# Shaping a nanobody against archaeal ribonuclease P protein component 4

The target, ribonuclease P protein component 4 from Archaea: MKDYQRIGLERIKILMQMCRKYPDKAKRYTYLAKKLSMKTGLPIPREYKRWICKNCGEYLIPGKNCTVRLKNKLRIVTCKACGKIKRFNYANK

The starting nanobody: QVQLVESGGGLVQAGGSLRLSCAASRYLFYIYAWAWFRRAPGKEREFVAAIRWSGGSTYYADSVKGRFTISRDHAKNTVSLQMNSLRPEDTAVYYCAITLGGDSLYSAEKYDYWGQGTRVTVSA

Predicted starting complex, target first:
């Protein structure tokens, strides 16, 4: 991994973590993280990427702009802004 | 390193049709919208059409509404502009552009990646 990629990945992680701390700026932070991902060629880590709505591009924060329910070992996340539903299997630990 | 490449420009008679295509040099994640802008001789770049990458909502400038159709192909990672009933005032260099943000779709300064342009000339 090149130095610019290592630095870029760390900045992506920081921006994604800031989305939860500052929800009113999450749209801007998500945008910046996407630009860094495209520039470095490194994907946004899956732990953050799963929370980005594919339809509207918002960073999904439970209790604010999305709902979360658990059914049959699936996490079902519904974006309040656009209604899109995302399902993923959560860990059985 | 995202590069956009337009194709399909050329010379056409008034009333004719052209289909423009724009391809990205690599598969793109996180596209919010893909758009076409144009620059006529002696004028500023103006919005033509845009398509939301997710959901497929389309937007058109009033001057082209009903004559132009924007469409997308997720599998080929391309966008197209079908231009019908062409008029001499449609003569311009046409540029495709991509934004990763959810701001105004109509303002060129809100777009992150741009192609080099393809010339369309509509003769009387």
């Amino acid at each position: 991994m090149k130095d610019y990629q290592r630095i870029g990945l760390e900045r992506i992680k920081i921006l994604m973590q800031m989305c939860r701390k500052y929800p009113d700026k999450a749209k801007r932070y998500t945008y910046l993280a996407k630009k860094l991902s495209m520039k470095t060629g490194l994907p946004i880590p899956r732990e953050y990427k799963r929370w980005i709505c594919k339809n509207c591009g918002e960073y999904l924060i439970p209790g604010k702009n999305c709902t979360v329910r658990l059914k049959n070992k699936l996490r079902i996340v519904t974006c309040k802004a656009c209604g899109k539903i995302k399902r993923f299997n959560y860990a059985n630990k | 390193q995202v590069q956009l490449v337009e194709s399909g420009g050329g010379l056409v008679q008034a009333g004719g049709s052209l289909r423009l295509s724009c391809a990205a040099s690599r598969y793109l994640f996180y596209i919010y919208a893909w758009a076409w802008f144009r620059r006529a001789p002696g004028k500023e770049r103006e919005f033509v059409a845009a398509i939301r990458w997710s959901g497929g909502s389309t937007y058109y400038a009033d001057s082209v509404k009903g004559r132009f159709t924007i469409s997308r192909d997720h599998a080929k990672n391309t966008v197209s502009l079908q231009m019908n009933s062409l008029r001499p005032e449609d003569t311009a260099v046409y540029y495709c552009a991509i934004t990763l943000g959810g701001d105004s779709l109509y303002s060129a300064e809100k777009y992150d990646y741009w192609g080099q342009g393809t010339r369309v000339t509509v003769s009387a």

The site is rich in lysine. With residues numbered sequentially along each chain, a target helix presents Tyr31, Lys34, Lys35 and Met38. Beyond it lie a loop from Gly41 to Ile44, the helical Lys49, and a loop from Cys53 to Gly57.

All structures and outcomes here are computed predictions, and nothing has been measured in a laboratory. Each step alters the best design so far, called the baseline, and is compared with it.

## CDR1 and CDR2 across the site

Step 1 changes binder Tyr32 to Arg and Arg52 to Ser, and predicted binding is weaker. In the baseline, Tyr32 grazes target Cys56, while Arg52 hydrogen-bonds to the backbone of target Asn55. Serine may be too short to make that bond, but the variant cannot be placed reliably, and either substitution could be responsible.

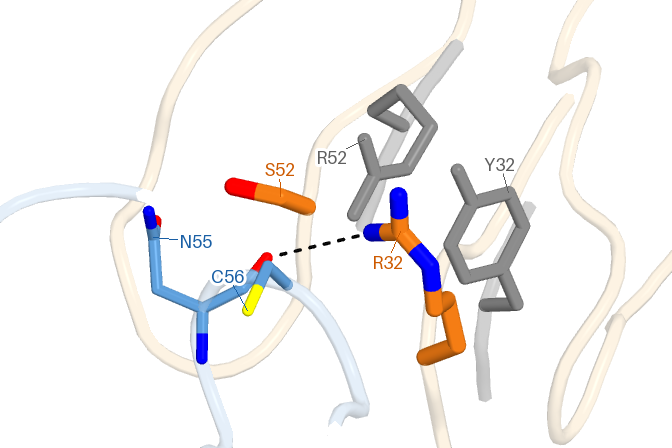
Binder Tyr32 to Arg and Arg52 to Ser near target Asn55 and Cys56, with old side chains gray, new ones orange and target residues blue. In every panel, a dashed line is a polar contact in that particular model; the text follows the consensus of the predictions, so the two can differ.

In step 2, binder Leu28 to Asp underperforms in silico. The leucine rests against target Met38, whereas the variant's position is uncertain. A carboxylate is probably a poor partner for the nonpolar methionine.

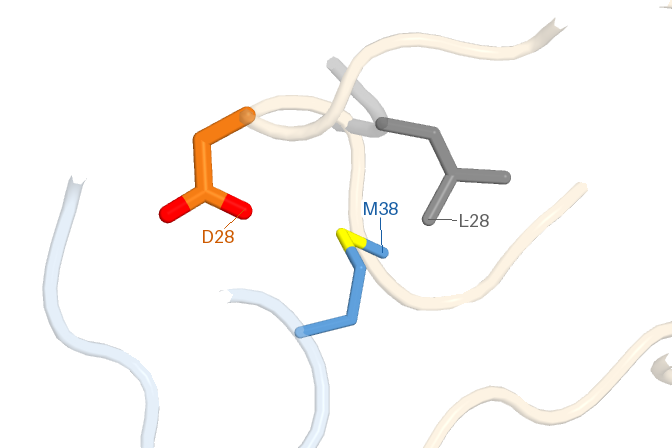
Binder Leu28 to Asp beside target Met38, overlaid on the baseline pose.

Step 3 combines binder Tyr30 to Thr with Gly102 to Ala, and the modelled interface deteriorates sharply. Tyr30 lies against target Lys34, Ser37, Ile44 and Lys49, while binder Gly102 has no consistent partner. No dependable model of the variant emerges. Threonine may give up the ring's packing with nothing in return, though the alanine could also matter.

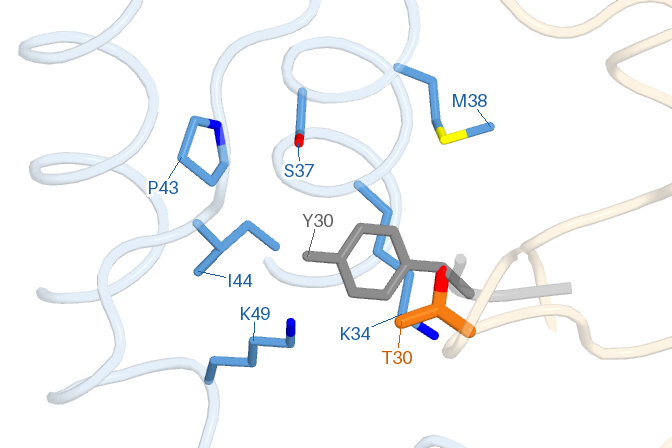
Binder Tyr30 to Thr among target Lys34, Ser37, Ile44 and Lys49.

Step 4, binder Tyr30 to Asp with Gly55 to His, is predicted to strengthen binding. Asp30 keeps contact with target Lys34 and forms a salt bridge with target Lys49, while His55 only brushes target Asn55. Binder Phe29 also gains packing against target Gly41 and Leu42, and binder Arg52 adds a hydrogen bond to the backbone of target Lys54. Charge pairing is a plausible cause, although this step does not separate the substitutions. Both enter the baseline.

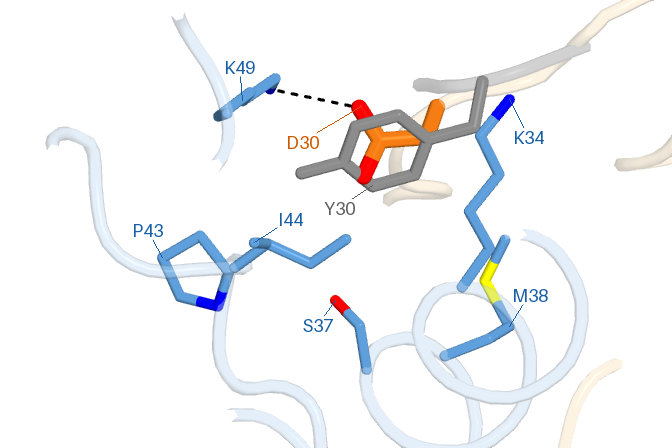
Binder Tyr30 to Asp among target Lys34, Ser37, Ile44 and Lys49.

## CDR3 on the helix and the flanking loop contacts

Step 5 changes binder Arg52 to Leu and Gly101 to Ala, and predicted binding is much weaker. Arg52 bonds to the backbone of target Lys54 and Asn55, which a leucine side chain cannot do. Binder Gly101 skims target Tyr31. Lost hydrogen bonds may contribute, but the variant has no reliable placement to confirm it.

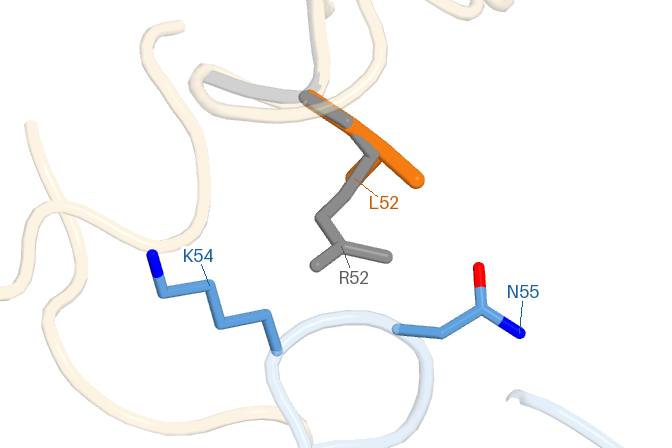
Binder Arg52 to Leu near target Lys54 and Asn55, overlaid on the baseline pose.

In step 6, binder Gly101 to Leu with Asp112 to Tyr is computed to be highly unfavorable. Asp112 touches and hydrogen-bonds to target Tyr31 and pairs with the charge of target Lys35. Tyrosine removes the negative charge, and leucine may crowd a spot where glycine fits. Both are inferences, since the new contacts are unresolved.

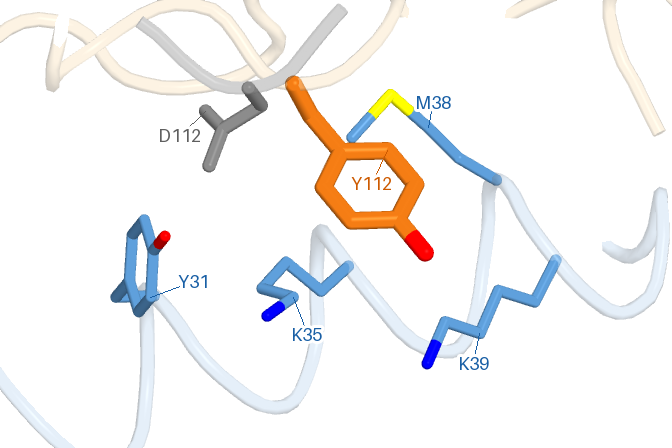
Binder Asp112 to Tyr with target Tyr31, Lys35, Met38 and Lys39.

Step 7, binder Arg52 to His with Asp112 to Asn, underperforms by a wide margin in silico. Histidine has less reach toward the backbone of target Lys54 and Asn55, and asparagine cannot form a salt bridge with target Lys35. Without a trustworthy model of the complex, either loss remains a candidate.

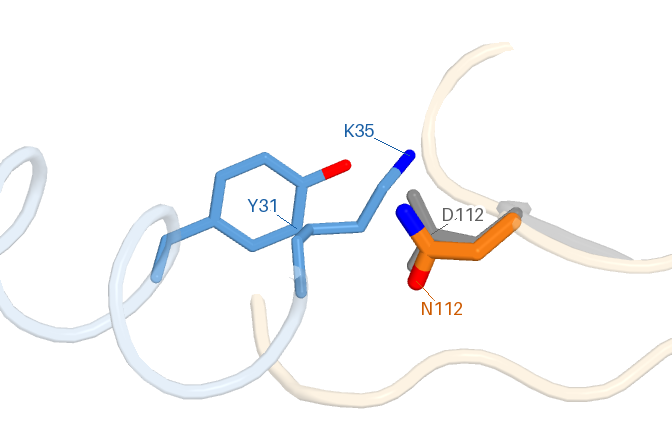
Binder Asp112 to Asn near target Tyr31 and Lys35, overlaid on the baseline pose.

Step 8 changes binder Phe29 to Trp and Leu100 to Tyr, and the modelled interface deteriorates greatly. Phe29 fits against target Gly41, Leu42 and Pro43. Binder Leu100 sits among target Tyr31, Lys34, Lys35 and Met38, with a backbone hydrogen bond to Lys34. The larger side chains may overfill these surfaces, although their positions cannot be established.

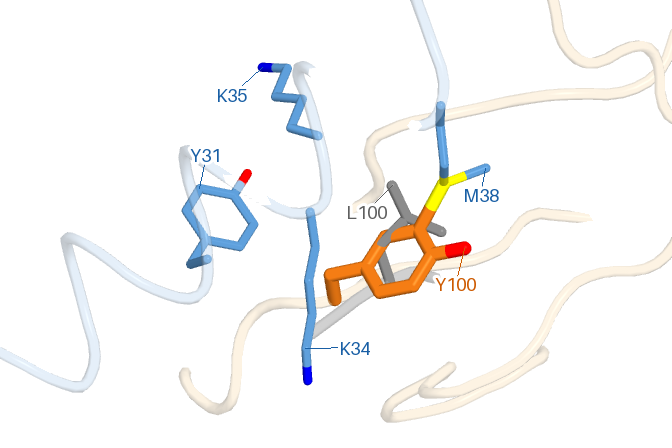
Binder Leu100 to Tyr among target Tyr31, Lys34, Lys35 and Met38.

## The Cys56 loop and the Lys34 face

In step 9, binder Tyr32 to Ile leaves predicted binding essentially unchanged. The tyrosine has no steady partner, while isoleucine lightly touches target Lys34 and the loop from Cys53 to Gly57. Binder His55 gains contact with target Lys84, but binder Phe29 loses target Leu42, and binder Arg52 loses its bond to target Lys54. These shifts may cancel, and the baseline keeps Tyr32.

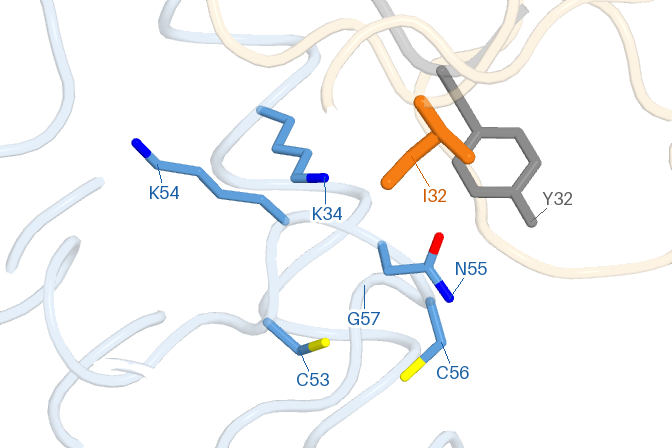
Binder Tyr32 to Ile beside target Lys34 and Cys53 through Gly57.

Step 10 pairs binder Leu100 to His with Asp112 to Gly and is predicted to weaken binding severely. Histidine makes the contact with the target helix more polar, and glycine removes the side chain that engages target Tyr31 and Lys35. Either could explain why the variant finds no convincing orientation.

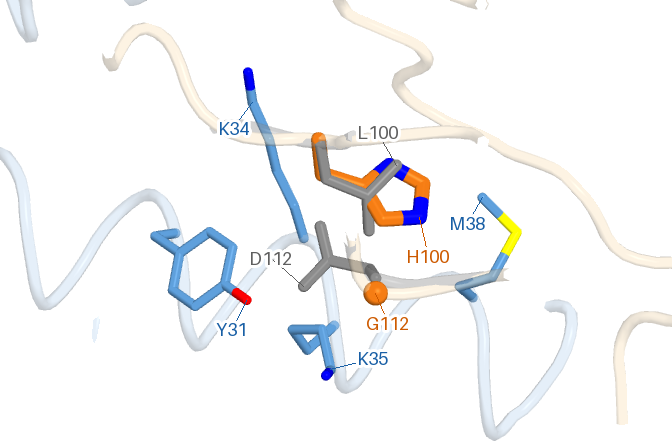
Binder Leu100 to His and Asp112 to Gly with target Tyr31, Lys34, Lys35 and Met38, overlaid on the baseline pose.

Step 11 changes binder Tyr32 to Ile and His55 to Gly, and the modelled interface improves. Ile32 now settles against target Cys56, and binder Asp30 gains a backbone hydrogen bond to target Lys34. Binder Gly55 has no steady contact, and binder Arg52 and Ser54 lose their bonds to the backbone of target Lys54. Comparison with step 9 shows that glycine is favored over histidine when Ile32 is present, perhaps because it lets the loops sit more comfortably. Both substitutions are carried forward.

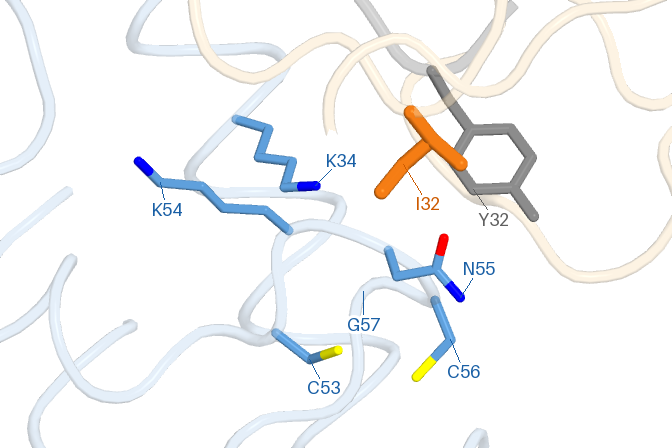
Binder Tyr32 to Ile with target Lys34 and the loop around Cys56.

In step 12, binder Asp30 to Gln with Leu100 to Phe is computed to be strongly unfavorable. Glutamine lacks the charge that pairs with target Lys49, and phenylalanine brings a rigid ring to the leucine's place on the target helix. The variant's arrangement is uncertain, so neither explanation can be singled out.

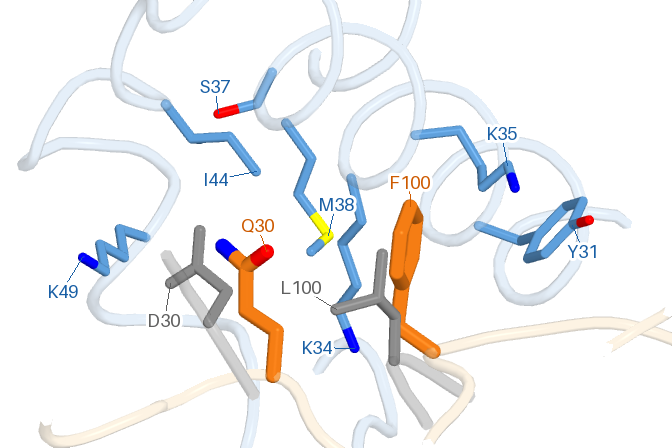
Binder Asp30 to Gln and Leu100 to Phe near target Tyr31, Lys34, Met38 and Lys49.

## Met38 and the surrounding lysines

Step 13, binder Leu28 to Ile, outperforms the baseline in silico. Both isomers lie against target Met38, but their neighbors rearrange. Binder Phe29 gains contact with the methionine as binder Val2 and Leu100 lose it, and Leu100 also leaves target Lys35. Branching closer to the backbone may give a better nonpolar fit. Ile28 joins the baseline.

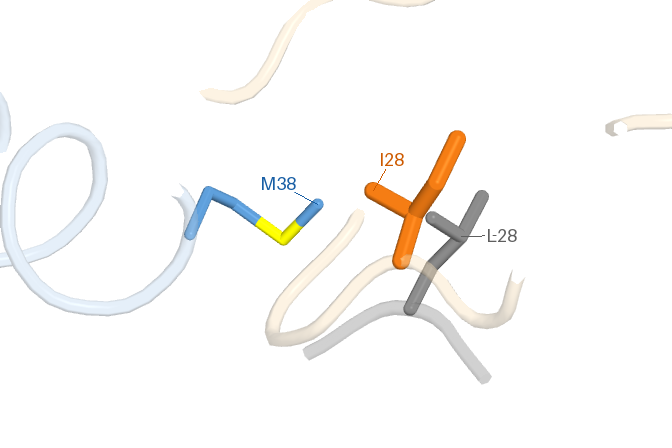
Binder Leu28 to Ile beside target Met38.

Step 14 changes binder Tyr113 to Asn, and predicted binding is far weaker. Both residues touch target Met38, so that contact alone does not explain the result. Binder Phe29 loses target Met38 and Gly41, and binder Asp112 loses its salt bridge to target Lys35. Added packing by binder Leu100 and a bond from binder Arg26 to the backbone of target Lys39 do not compensate. The ring may help hold neighboring contacts in position.

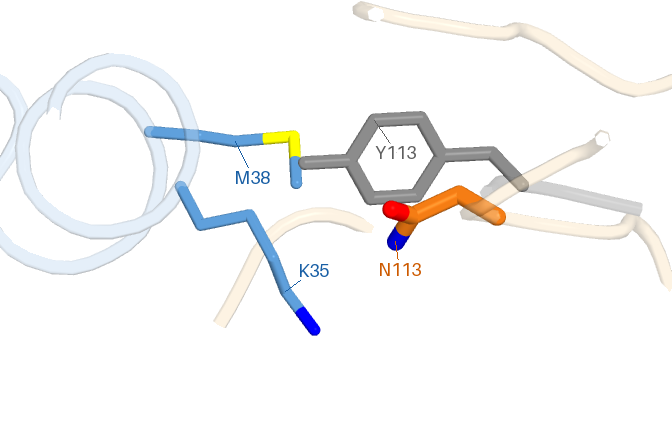
Binder Tyr113 to Asn near target Lys35 and Met38.

In step 15, binder Asp30 to Glu with Ile31 to Leu is predicted to weaken binding. Glutamate preserves the bond to target Lys34 and the salt bridge with target Lys49, and either residue at binder position 31 only grazes target Lys54. Binder Ile32, however, loses target Cys56, which suggests that one or both substitutions displace CDR1.

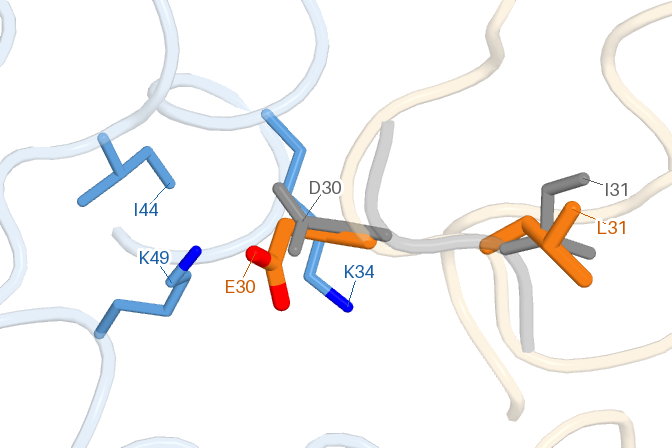
Binder Asp30 to Glu and Ile31 to Leu with target Lys34, Ile44 and Lys49.

Step 16 changes binder Leu100 to Met and Asp112 to Leu, and the modelled interface deteriorates steeply. Met100 keeps target Lys34 and reaches target Met38, while Leu112 touches target Lys35 without a salt bridge. Both lose target Tyr31. Binder Ile32 gains target Gly57, but binder Asp30 loses its bond to target Lys34. The lost polar contacts and Tyr31 packing probably outweigh the gains.

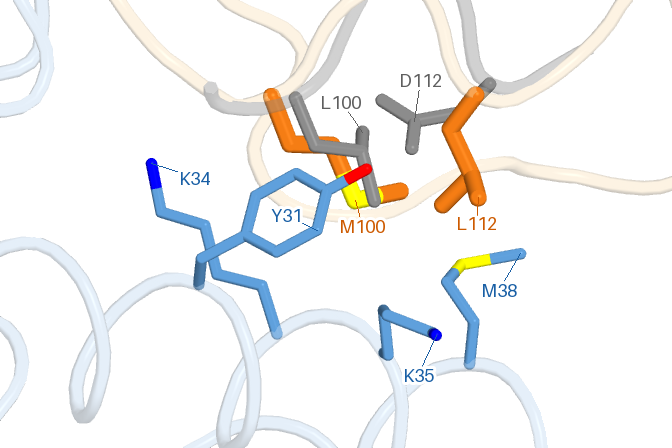
Binder Leu100 to Met and Asp112 to Leu among target Tyr31, Lys34, Lys35 and Met38.

## The whole interface

The best design comes from step 13 and carries Leu28 to Ile, Tyr30 to Asp and Tyr32 to Ile, with position 55 back at glycine. Its interface is confidently modelled, and its predicted binding is much stronger than that of the starting nanobody.

Its sequence: QVQLVESGGGLVQAGGSLRLSCAASRYIFDIIAWAWFRRAPGKEREFVAAIRWSGGSTYYADSVKGRFTISRDHAKNTVSLQMNSLRPEDTAVYYCAITLGGDSLYSAEKYDYWGQGTRVTVSA

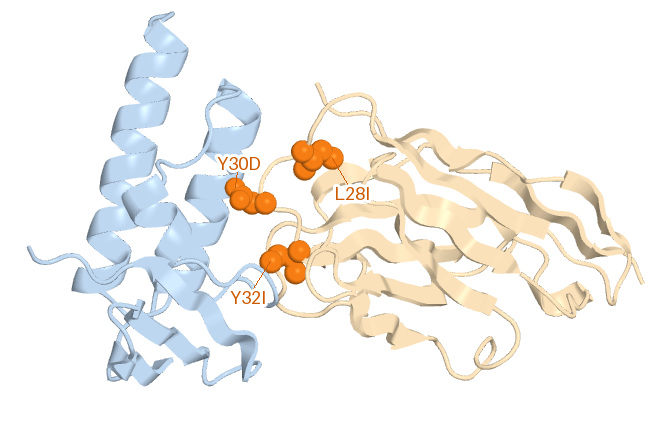
The final complex, with the target pale blue, the binder pale orange and side chains that differ from the start as orange spheres.

The predictions favor a binder that surrounds target Met38 with hydrophobic side chains and meets the nearby lysines with acids. Binder Ile28, Phe29 and Tyr113 cover the methionine, Leu100 lies against target Tyr31 and Lys34, and Ile32 meets target Cys56, faring best alongside binder Gly55. Binder Asp30, Asp112 and the untested Asp103 pair with target Lys49, Lys35 and Lys27, respectively, while binder Arg52 reaches the backbone of target Asn55.

The clearest binder substitutions to avoid are aspartate at 28 and asparagine at 113. The predictions also disfavor uncharged residues at 112, rings at 100 and shorter replacements for Arg52, though that evidence comes entirely from paired substitutions.